# Substitutions in an antibody Fv against a DUF3168 protein

The target was a DUF3168 domain-containing protein from Betaproteobacteria, possibly a single domain of it: MIQQDLFAALAGVAGGRVYPNVAPNNVQKPYVVYARVSSAPENTLADGAPIENTRLQVDCFDITYAAAVALAETVKAAMKSSAITHVLLLEQDQFEPEALLHRVILDFSIWN

The starting binder was an antibody Fv, made of heavy-chain and light-chain variable domains: VH: QVQLVQSGAELKKPGASVKLSCKASGYNFTDDVASWVKQATGQGLEWIGEIVFTNDLAYYNEKFKGRATLTADKSTSTAYMELRSLRSEDSAVYFCARLLYEDAKWIWGTGTTVTVSS VL: DIQMTQSPSSLSASVGDRVTITCKASDHIFRFLAWYQQKPGQAPRLLISGAKRLATGVPSRFSGSGTGKDYTLTISSLQPEDFATYYCQQLVKPPYTFGGGTKVEIK

Structure prediction before any mutation:
Amino acid sequence: MIQQDLFAALAGVAGGRVYPNVAPNNVQKPYVVYARVSSAPENTLADGAPIENTRLQVDCFDITYAAAVALAETVKAAMKSSAITHVLLLEQDQFEPEALLHRVILDFSIWN
Amino acid sequence: QVQLVQSGAELKKPGASVKLSCKASGYNFTDDVASWVKQATGQGLEWIGEIVFTNDLAYYNEKFKGRATLTADKSTSTAYMELRSLRSEDSAVYFCARLLYEDAKWIWGTGTTVTVSS
Amino acid sequence: DIQMTQSPSSLSASVGDRVTITCKASDHIFRFLAWYQQKPGQAPRLLISGAKRLATGVPSRFSGSGTGKDYTLTISSLQPEDFATYYCQQLVKPPYTFGGGTKVEIK
Repeated sequence: MIQQDLFAALAGVAGGRVYPNVAPNNVQKPYVVYARVSSAPENTLADGAPIENTRLQVDCFDITYAAAVALAETVKAAMKSSAITHVLLLEQDQFEPEALLHRVILDFSIWN
Repeated sequence: QVQLVQSGAELKKPGASVKLSCKASGYNFTDDVASWVKQATGQGLEWIGEIVFTNDLAYYNEKFKGRATLTADKSTSTAYMELRSLRSEDSAVYFCARLLYEDAKWIWGTGTTVTVSS
Repeated sequence: DIQMTQSPSSLSASVGDRVTITCKASDHIFRFLAWYQQKPGQAPRLLISGAKRLATGVPSRFSGSGTGKDYTLTISSLQPEDFATYYCQQLVKPPYTFGGGTKVEIK
């Protein structure tokens, strides 16, 4: 299951502070939030078995800009060392003024 | 309690290099960030750069890029700044600051004085 | 780079006076701003983070305000121990530039 593969790939990132969809209140920094944006079935001609294409958004949060970028690099390295077939589509710097956090958004395309 | 111990004063000639250290004790970092700031005598504060210990990612003020190198040693909780090709205008106090994540608070060392003279 | 313009560069005031120091950023910094106090021969001391969050152990006579590009540090009733130079710093993106400083002198 793609959810188990994602959890395994990211389990060591941010000291294990990796959350689906929303982080707990008062979460310790840094942390990572990931969410499935979309999922669509695709077939291959080779065997006709369905393969899903999933768009995954991974948000990296930290107190400083440099630290948030470093966390994003760690996520990218974790994905690269995993068995998950993926492409990074977008990396975008953001910030959360109300929380005083820097945020780096990673948008992946994943096939499973 | 967290303490930052910076290396001792340095007297250098123009063209030489200096490597300053900033060691933290009394805290066990797993997520650690160090920042370096220059203050020449009678002058304001000038940010030099920041290094993230987990993967050695460093950001530099362009004014210092090419001459400054930030490094970190996680095993000793020590940040380093090397400044090459020293000039007289590099004479200053150099502060390190470390991010204490619990409080989102920068704690500062007492500074290292570097004097560059012929 | 985001430039921080701090004013005034110096001021003289009496004990009990209300003191106001301003910083203007060349671009929006979204309250990613810190205020520091520095006394001669010492490292800077954090007073305010996030434009308005008072640091632990800082007297309540210090306050910060502002949004966008314009930020203010206020000392509501100046005390003799407040003689120092004050700096703002933007923390939204590198280089994390400082204002030029404001020297506060007690008459």

Residues are numbered sequentially along each chain. All structures and changes in binding described here were predicted, not measured.

The site combined a helical stretch of the target, Y65 to T74, with nearby strands and loops. Heavy-chain CDR-H2 lay along the helix, over target Y65, A66, A67, V69 and A70. CDR-H3 reached target K29, D62, I63 and T64, while CDR-H1 met target R17 and P30. The light chain covered a largely hydrophobic patch around target F95, P97, L100, L101 and H102.

Each step made one or two substitutions in the current lead, the best design up to that point, and was judged against it.

## Step 1: light-chain F30M

According to the prediction, the light-chain F30M variant bound the target about as well as the starting design. The F30 ring in CDR-L1 had rested against target F95 and P97. Methionine, also hydrophobic but slimmer, kept only F95, and the salt bridge from light-chain R31 to target E98 disappeared. These losses carried no evident cost, and the starting design remained the current lead.

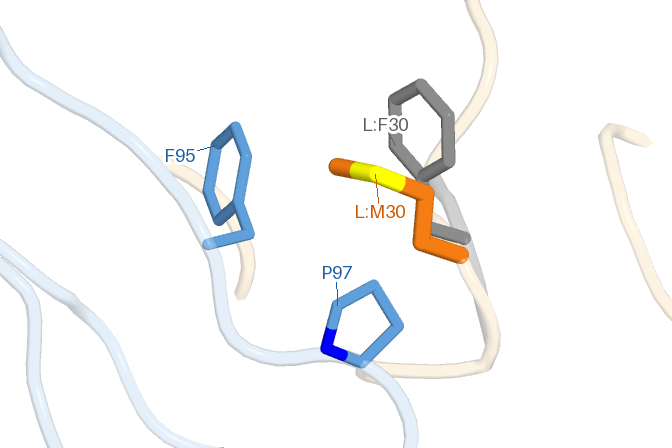
Light-chain F30M beside target F95 and P97, with the old side chain in gray, the new one in orange and target residues in blue. The close-ups each come from a single predicted structure, whose polar contacts are dashed; the text follows the consensus of the predictions, so the two can differ.

## Step 2: light-chain F30Y + V92L

With light-chain F30Y + V92L, modelled binding rose. Tyrosine preserved the ring contacts with target F95 and P97, and leucine in CDR-L3 met F95 as valine had. The light-chain R31 salt bridge was again lost. Slightly larger side chains may have covered the hydrophobic patch more fully, but neither substitution could be credited alone. Both were carried forward.

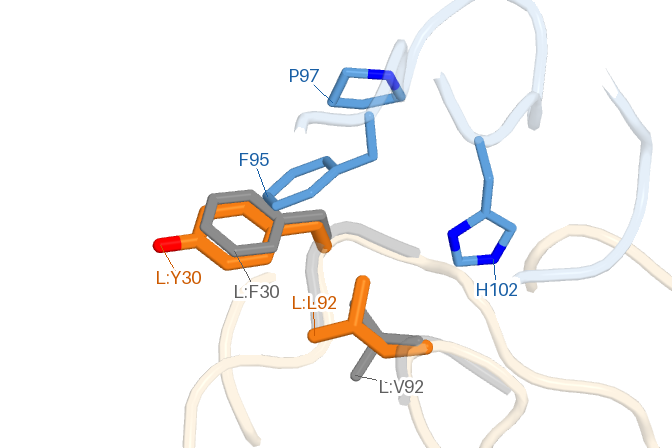
Light-chain F30Y + V92L with target F95, P97 and H102.

## Step 3: heavy-chain E102S + light-chain Y30I

In the heavy-chain E102S + light-chain Y30I variant, predicted recognition of the target was poorer than in the current lead. The CDR-H3 glutamate had only grazed target Q28, and serine made no lasting contact. Isoleucine reached target F95 and P97 just as tyrosine had. So small a change in contacts did not explain the decline, and neither substitution was kept.

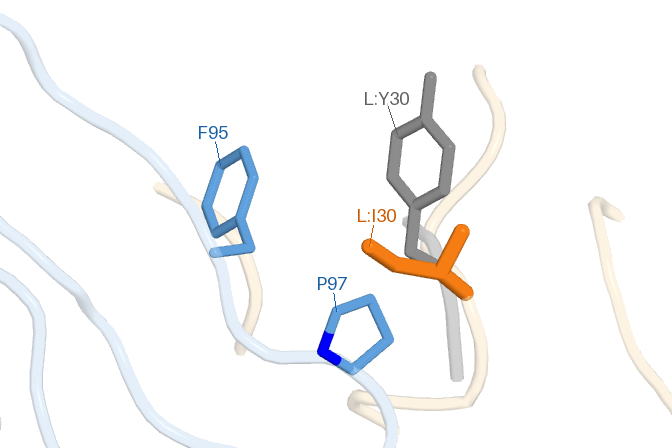
Light-chain Y30I with target F95 and P97.

## Step 4: heavy-chain Y101A

The heavy-chain Y101A variant was predicted to bind far worse than the current lead. This CDR-H3 tyrosine had nestled against target K29, P30, D62 and I63 and hydrogen-bonded to D62. Alanine merely brushed I63, and heavy-chain E50 also lost its packing against target T64. Tyrosine offers both a broad ring and a polar tip, and removing them together probably accounted for the large drop. Y101 stayed.

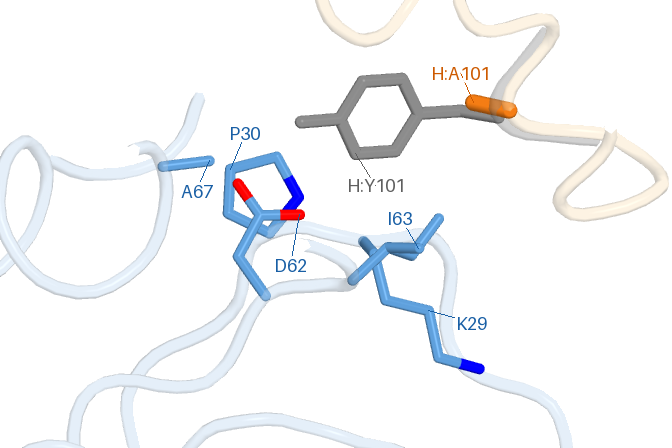
Heavy-chain Y101A among target K29, P30, D62, I63 and A67.

## Step 5: heavy-chain Y59I + Y101W

Heavy-chain Y59I + Y101W lowered binding in the model. Isoleucine in CDR-H2 retained the tyrosine's contacts with target Y65 and A66. Tryptophan, however, lay against target Q28 and K29, giving up P30, I63 and the hydrogen bond to D62. That made Y101W the likelier cause, suggesting that a large ring alone was insufficient, though the pair was not separated. The current lead was unchanged.

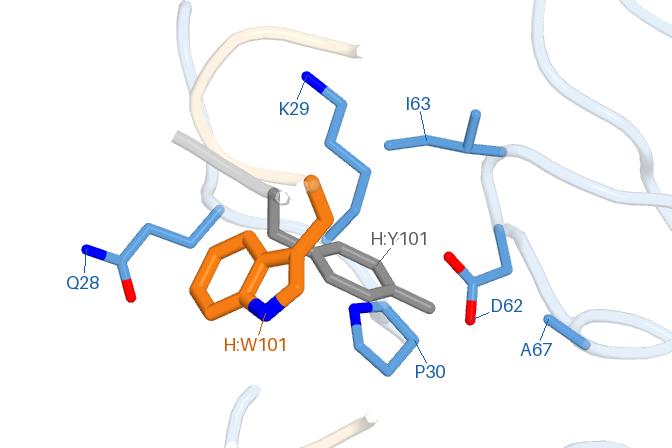
Heavy-chain Y101W with target Q28, K29, P30, D62, I63 and A67.

## Step 6: heavy-chain E50Q

In the heavy-chain E50Q variant, computed recognition was far poorer than in the current lead. E50 in CDR-H2 had hydrogen-bonded to target T64 and lain against T64 and A66. With glutamine, the complex could not be placed reliably, so the new contacts were unknown. Glutamine is nearly the same size but uncharged, which suggested that the carboxylate mattered, perhaps as a stronger hydrogen-bond acceptor at the start of the helix. E50 was retained.

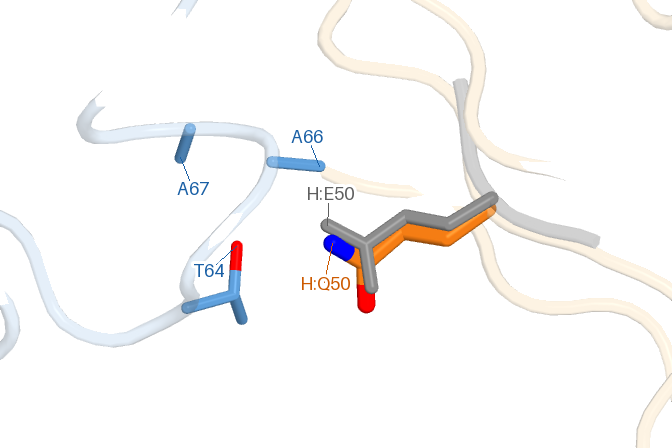
Heavy-chain E50Q near target T64, A66 and A67, with the variant laid onto the earlier design's pose.

## Step 7: light-chain L91E

According to the prediction, the light-chain L91E variant bound better than the current lead. This CDR-L3 position hydrogen-bonded to target H102 through its backbone both before and after, so the bond did not depend on leucine. Glutamate added no direct contact, and light-chain Y96 lost its hydrogen bond to the backbone of target Y65. The contacts left the gain unexplained. L91E joined the current lead.

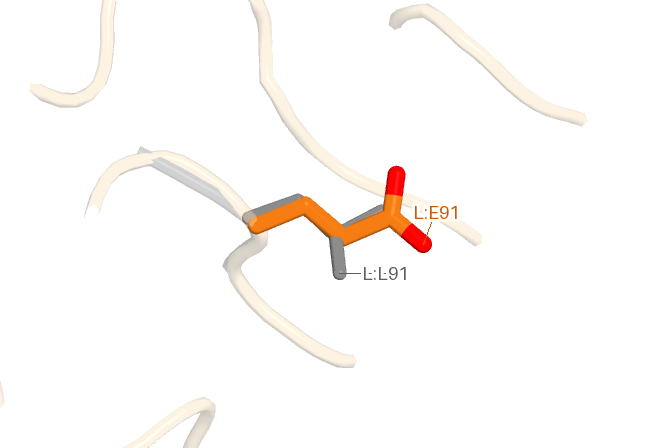
Light-chain L91E, with no target residue close enough to be drawn.

## Step 8: heavy-chain L57F + K105E

With heavy-chain L57F + K105E, binding rose, per the model. Leucine in CDR-H2 had covered target V69 and A70, and phenylalanine extended this to A66. Small helix side chains leave a shallow surface that plausibly suits a flat ring. Position 105 in CDR-H3 had no persistent target contact with either charge.

Elsewhere, heavy-chain A104 gained contact with target I63, and the light-chain Y96 hydrogen bond returned. Heavy-chain V52 and N55 lost their packing against target A66 and A70, respectively. Credit could not be divided between the substitutions, and both were carried forward.

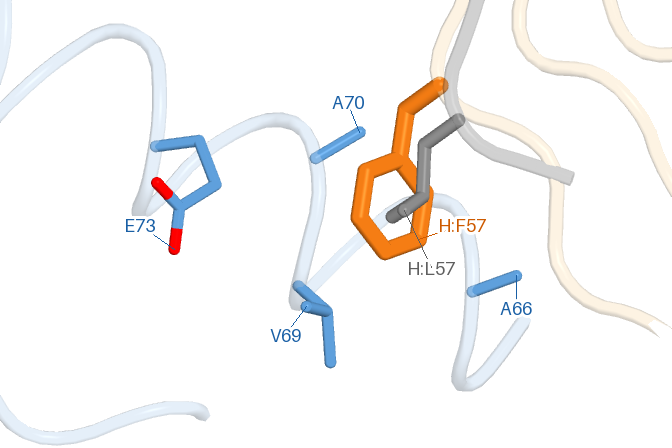
Heavy-chain L57F over target A66, V69, A70 and E73.

## Step 9: heavy-chain Y101S + light-chain Y30F

In the heavy-chain Y101S + light-chain Y30F variant, predicted recognition was far poorer than in the current lead. Phenylalanine kept the contacts with target F95 and P97. Serine only skimmed target K29 and I63, losing P30 and the hydrogen bond to D62. Its hydroxyl presumably sat too near the backbone to stand in for tyrosine's. The resemblance to Y101A pointed to Y101S as the main cause, and the pair was discarded.

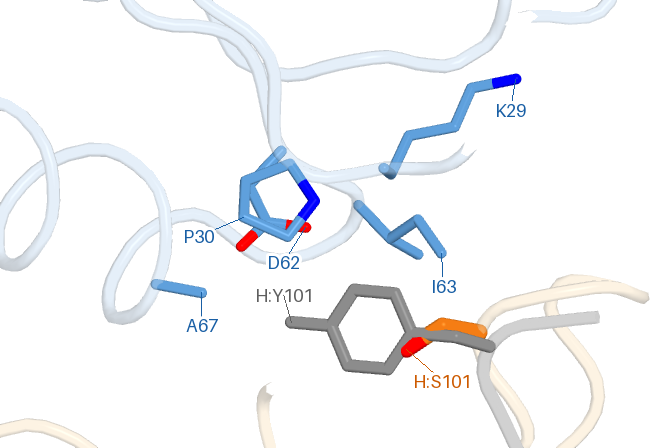
Heavy-chain Y101S among target K29, P30, D62, I63 and A67.

## Step 10: heavy-chain F57E + Y59K

The heavy-chain F57E + Y59K variant was expected to bind far worse than the current lead. F57 had covered target A66, V69 and A70, and Y59 had leaned against target Y65. The variant yielded no dependable model of the complex. Placing charges against a nonpolar helix face probably cost hydration with little in return, though either substitution might have dominated. Neither was kept.

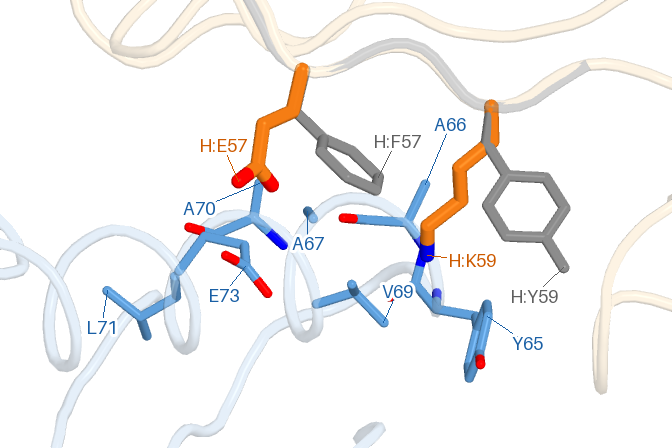
Heavy-chain F57E + Y59K near target Y65, A66, A67, V69, A70, L71 and E73, with the variant laid onto the earlier design's pose.

## Step 11: light-chain Y96L

Light-chain Y96L raised modelled binding. The CDR-L3 tyrosine had hydrogen-bonded to the backbone of target Y65, whereas leucine had no consistent target contact. Meanwhile, heavy-chain F57 reached target E73, and light-chain R31 formed a hydrogen bond to the backbone of target P97. The smaller residue may have let the Fv settle differently, outweighing the lost bond. This variant became the current lead.

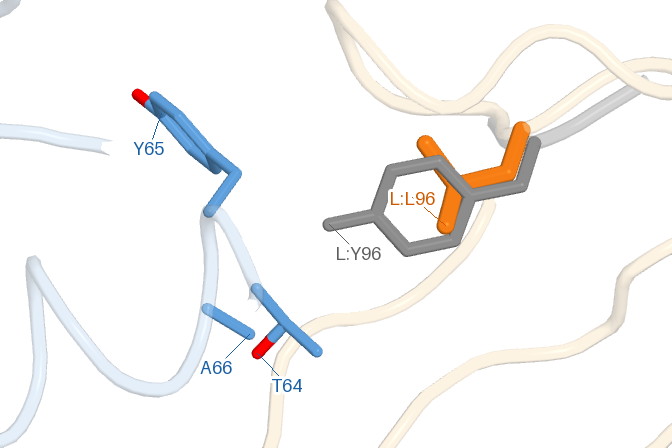
Light-chain Y96L near target T64, Y65 and A66.

## Step 12: heavy-chain V52I + light-chain L92Q

In the heavy-chain V52I + light-chain L92Q variant, predicted recognition roughly equalled that of the current lead. Isoleucine in CDR-H2 sat against target A66, A67 and A70, as valine had, and glutamine kept leucine's contact with target F95. Both changes appeared tolerated, unless opposing effects cancelled. The current lead stood.

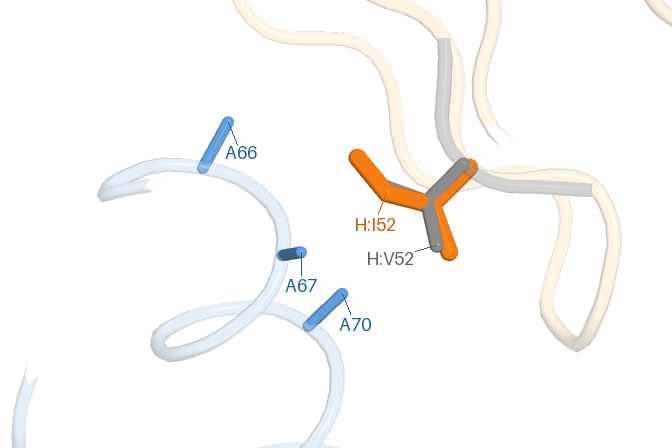
Heavy-chain V52I against target A66, A67 and A70.

## Step 13: heavy-chain N55W + light-chain L92Q

According to the prediction, the heavy-chain N55W + light-chain L92Q variant bound worse than the current lead. By now, N55 in CDR-H2 hydrogen-bonded to target T74 and the backbone of A70. Tryptophan traded those bonds for contact with target E73, which heavy-chain F57 lost. Glutamine's contact with target F95 became faint, as were those it made with Y65 and H102. Since L92Q had seemed tolerable in step 12, losing the small polar asparagine was the likelier cause. Neither substitution was kept.

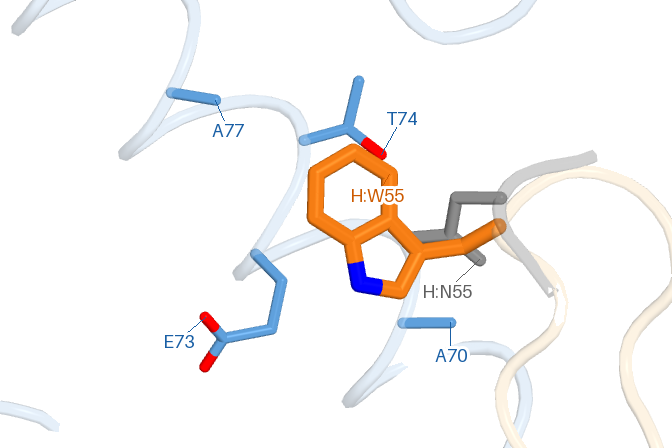
Heavy-chain N55W with target A70, E73, T74 and A77.

## Step 14: heavy-chain V52Y

With heavy-chain V52Y, computed binding dropped. Valine had fitted against target A66, A67 and A70, but tyrosine retained only A70. Together with the apparent tolerance of isoleucine, this suggested room for a compact branched side chain but not a long aromatic one. V52 stayed.

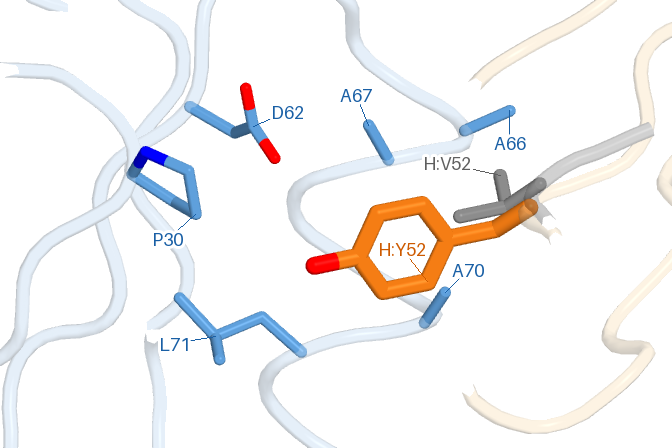
Heavy-chain V52Y with target P30, D62, A66, A67, A70 and L71.

## Step 15: heavy-chain Y59L

In the heavy-chain Y59L variant, modelled recognition was about level with the current lead. Leucine preserved the contacts with target Y65 and A66. Heavy-chain F57 exchanged target E73 for A66, and light-chain R31 lost its bond to target P97. Position 59 seemed to need nonpolar surface more than a ring or hydroxyl. With no gain, Y59 was retained.

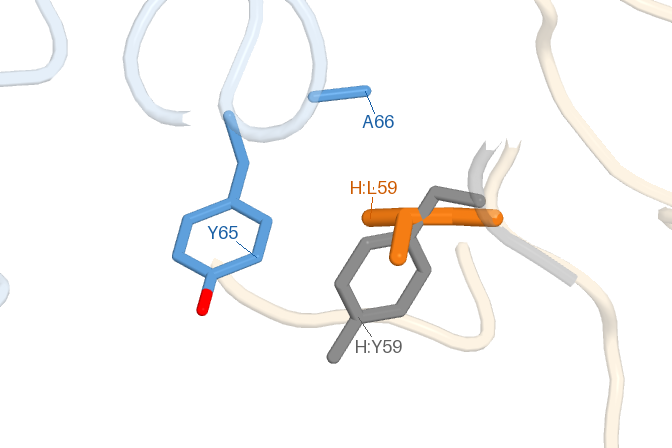
Heavy-chain Y59L against target Y65 and A66.

## Step 16: heavy-chain D31L + F57L

The heavy-chain D31L + F57L variant was predicted to bind much like the current lead. Leucine in CDR-H1 gave up aspartate's salt bridge to target R17 and its contact with P30. L57 kept target V69 and A70 but not E73. Heavy-chain N55 gained packing against target A70 and lost its bond to T74, while heavy-chain A104 lost target I63 and light-chain R31 lost P97.

The salt bridge therefore looked dispensable, and the result cautioned against crediting step 8 to phenylalanine alone. The current lead was unchanged.

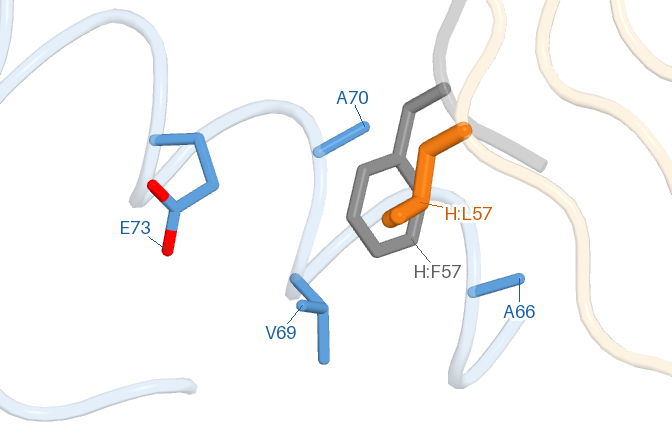
Heavy-chain F57L over target A66, V69, A70 and E73.

## Step 17: light-chain G50V

Light-chain G50V reduced binding, per the model. Glycine in CDR-L2 had scarcely reached target L100, and valine made fuller contact with it. That added hydrophobic contact did not explain the decline. Valine may have crowded its neighbours or strained a backbone shape suited to glycine. G50 stayed.

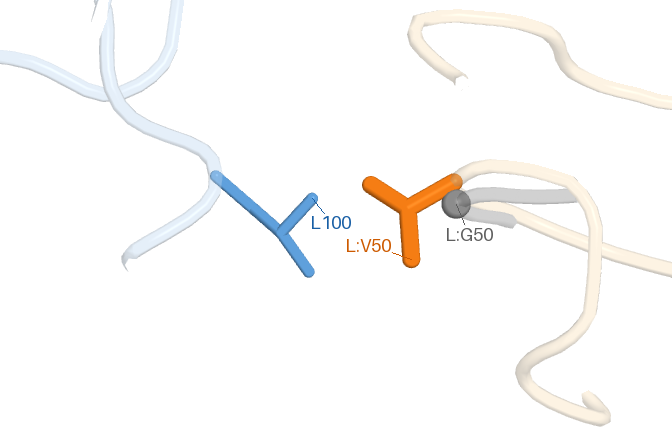
Light-chain G50V beside target L100.

## The final design

The best design overall came from step 11, with heavy-chain L57F + K105E and light-chain F30Y + L91E + V92L + Y96L. It was predicted to bind far better than the starting design, and its interface was modelled with confidence.

Its sequence was: VH: QVQLVQSGAELKKPGASVKLSCKASGYNFTDDVASWVKQATGQGLEWIGEIVFTNDFAYYNEKFKGRATLTADKSTSTAYMELRSLRSEDSAVYFCARLLYEDAEWIWGTGTTVTVSS VL: DIQMTQSPSSLSASVGDRVTITCKASDHIYRFLAWYQQKPGQAPRLLISGAKRLATGVPSRFSGSGTGKDYTLTISSLQPEDFATYYCQQELKPPLTFGGGTKVEIK

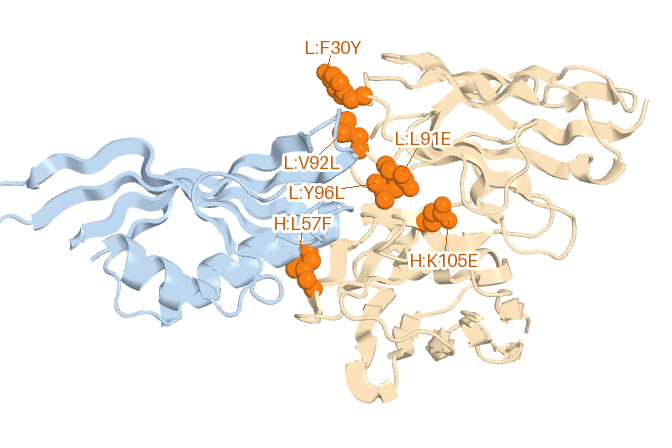
The whole final complex, with the target in pale blue, the binder in pale orange and side chains that differ from the start as orange spheres.

## What this target wants from a binder

The predictions most clearly favored keeping heavy-chain Y101, with its ring against target K29 and I63 and its hydrogen bond to D62, and heavy-chain E50, with its carboxylate at target T64. Heavy-chain L99 and W106 supported this region but were never varied.

Along the target helix, they favored nonpolar heavy-chain residues: valine or isoleucine at 52, phenylalanine or leucine at 57, and tyrosine or leucine at 59. A small polar residue, heavy-chain N55, appeared to suit target A70 and T74.

Around target F95, the favored light-chain combination was Y30 with L92, beside the untested F32. Light-chain E91 and L96 each improved predicted binding without adding a direct contact of their own. The salt bridges to target R17 and E98 seemed expendable.

The predictions argued against replacing heavy-chain Y101, neutralizing heavy-chain E50, or charging heavy-chain 57 and 59 together. They also disfavored bulky aromatics at heavy-chain 52 and probably 55, and valine in place of light-chain G50.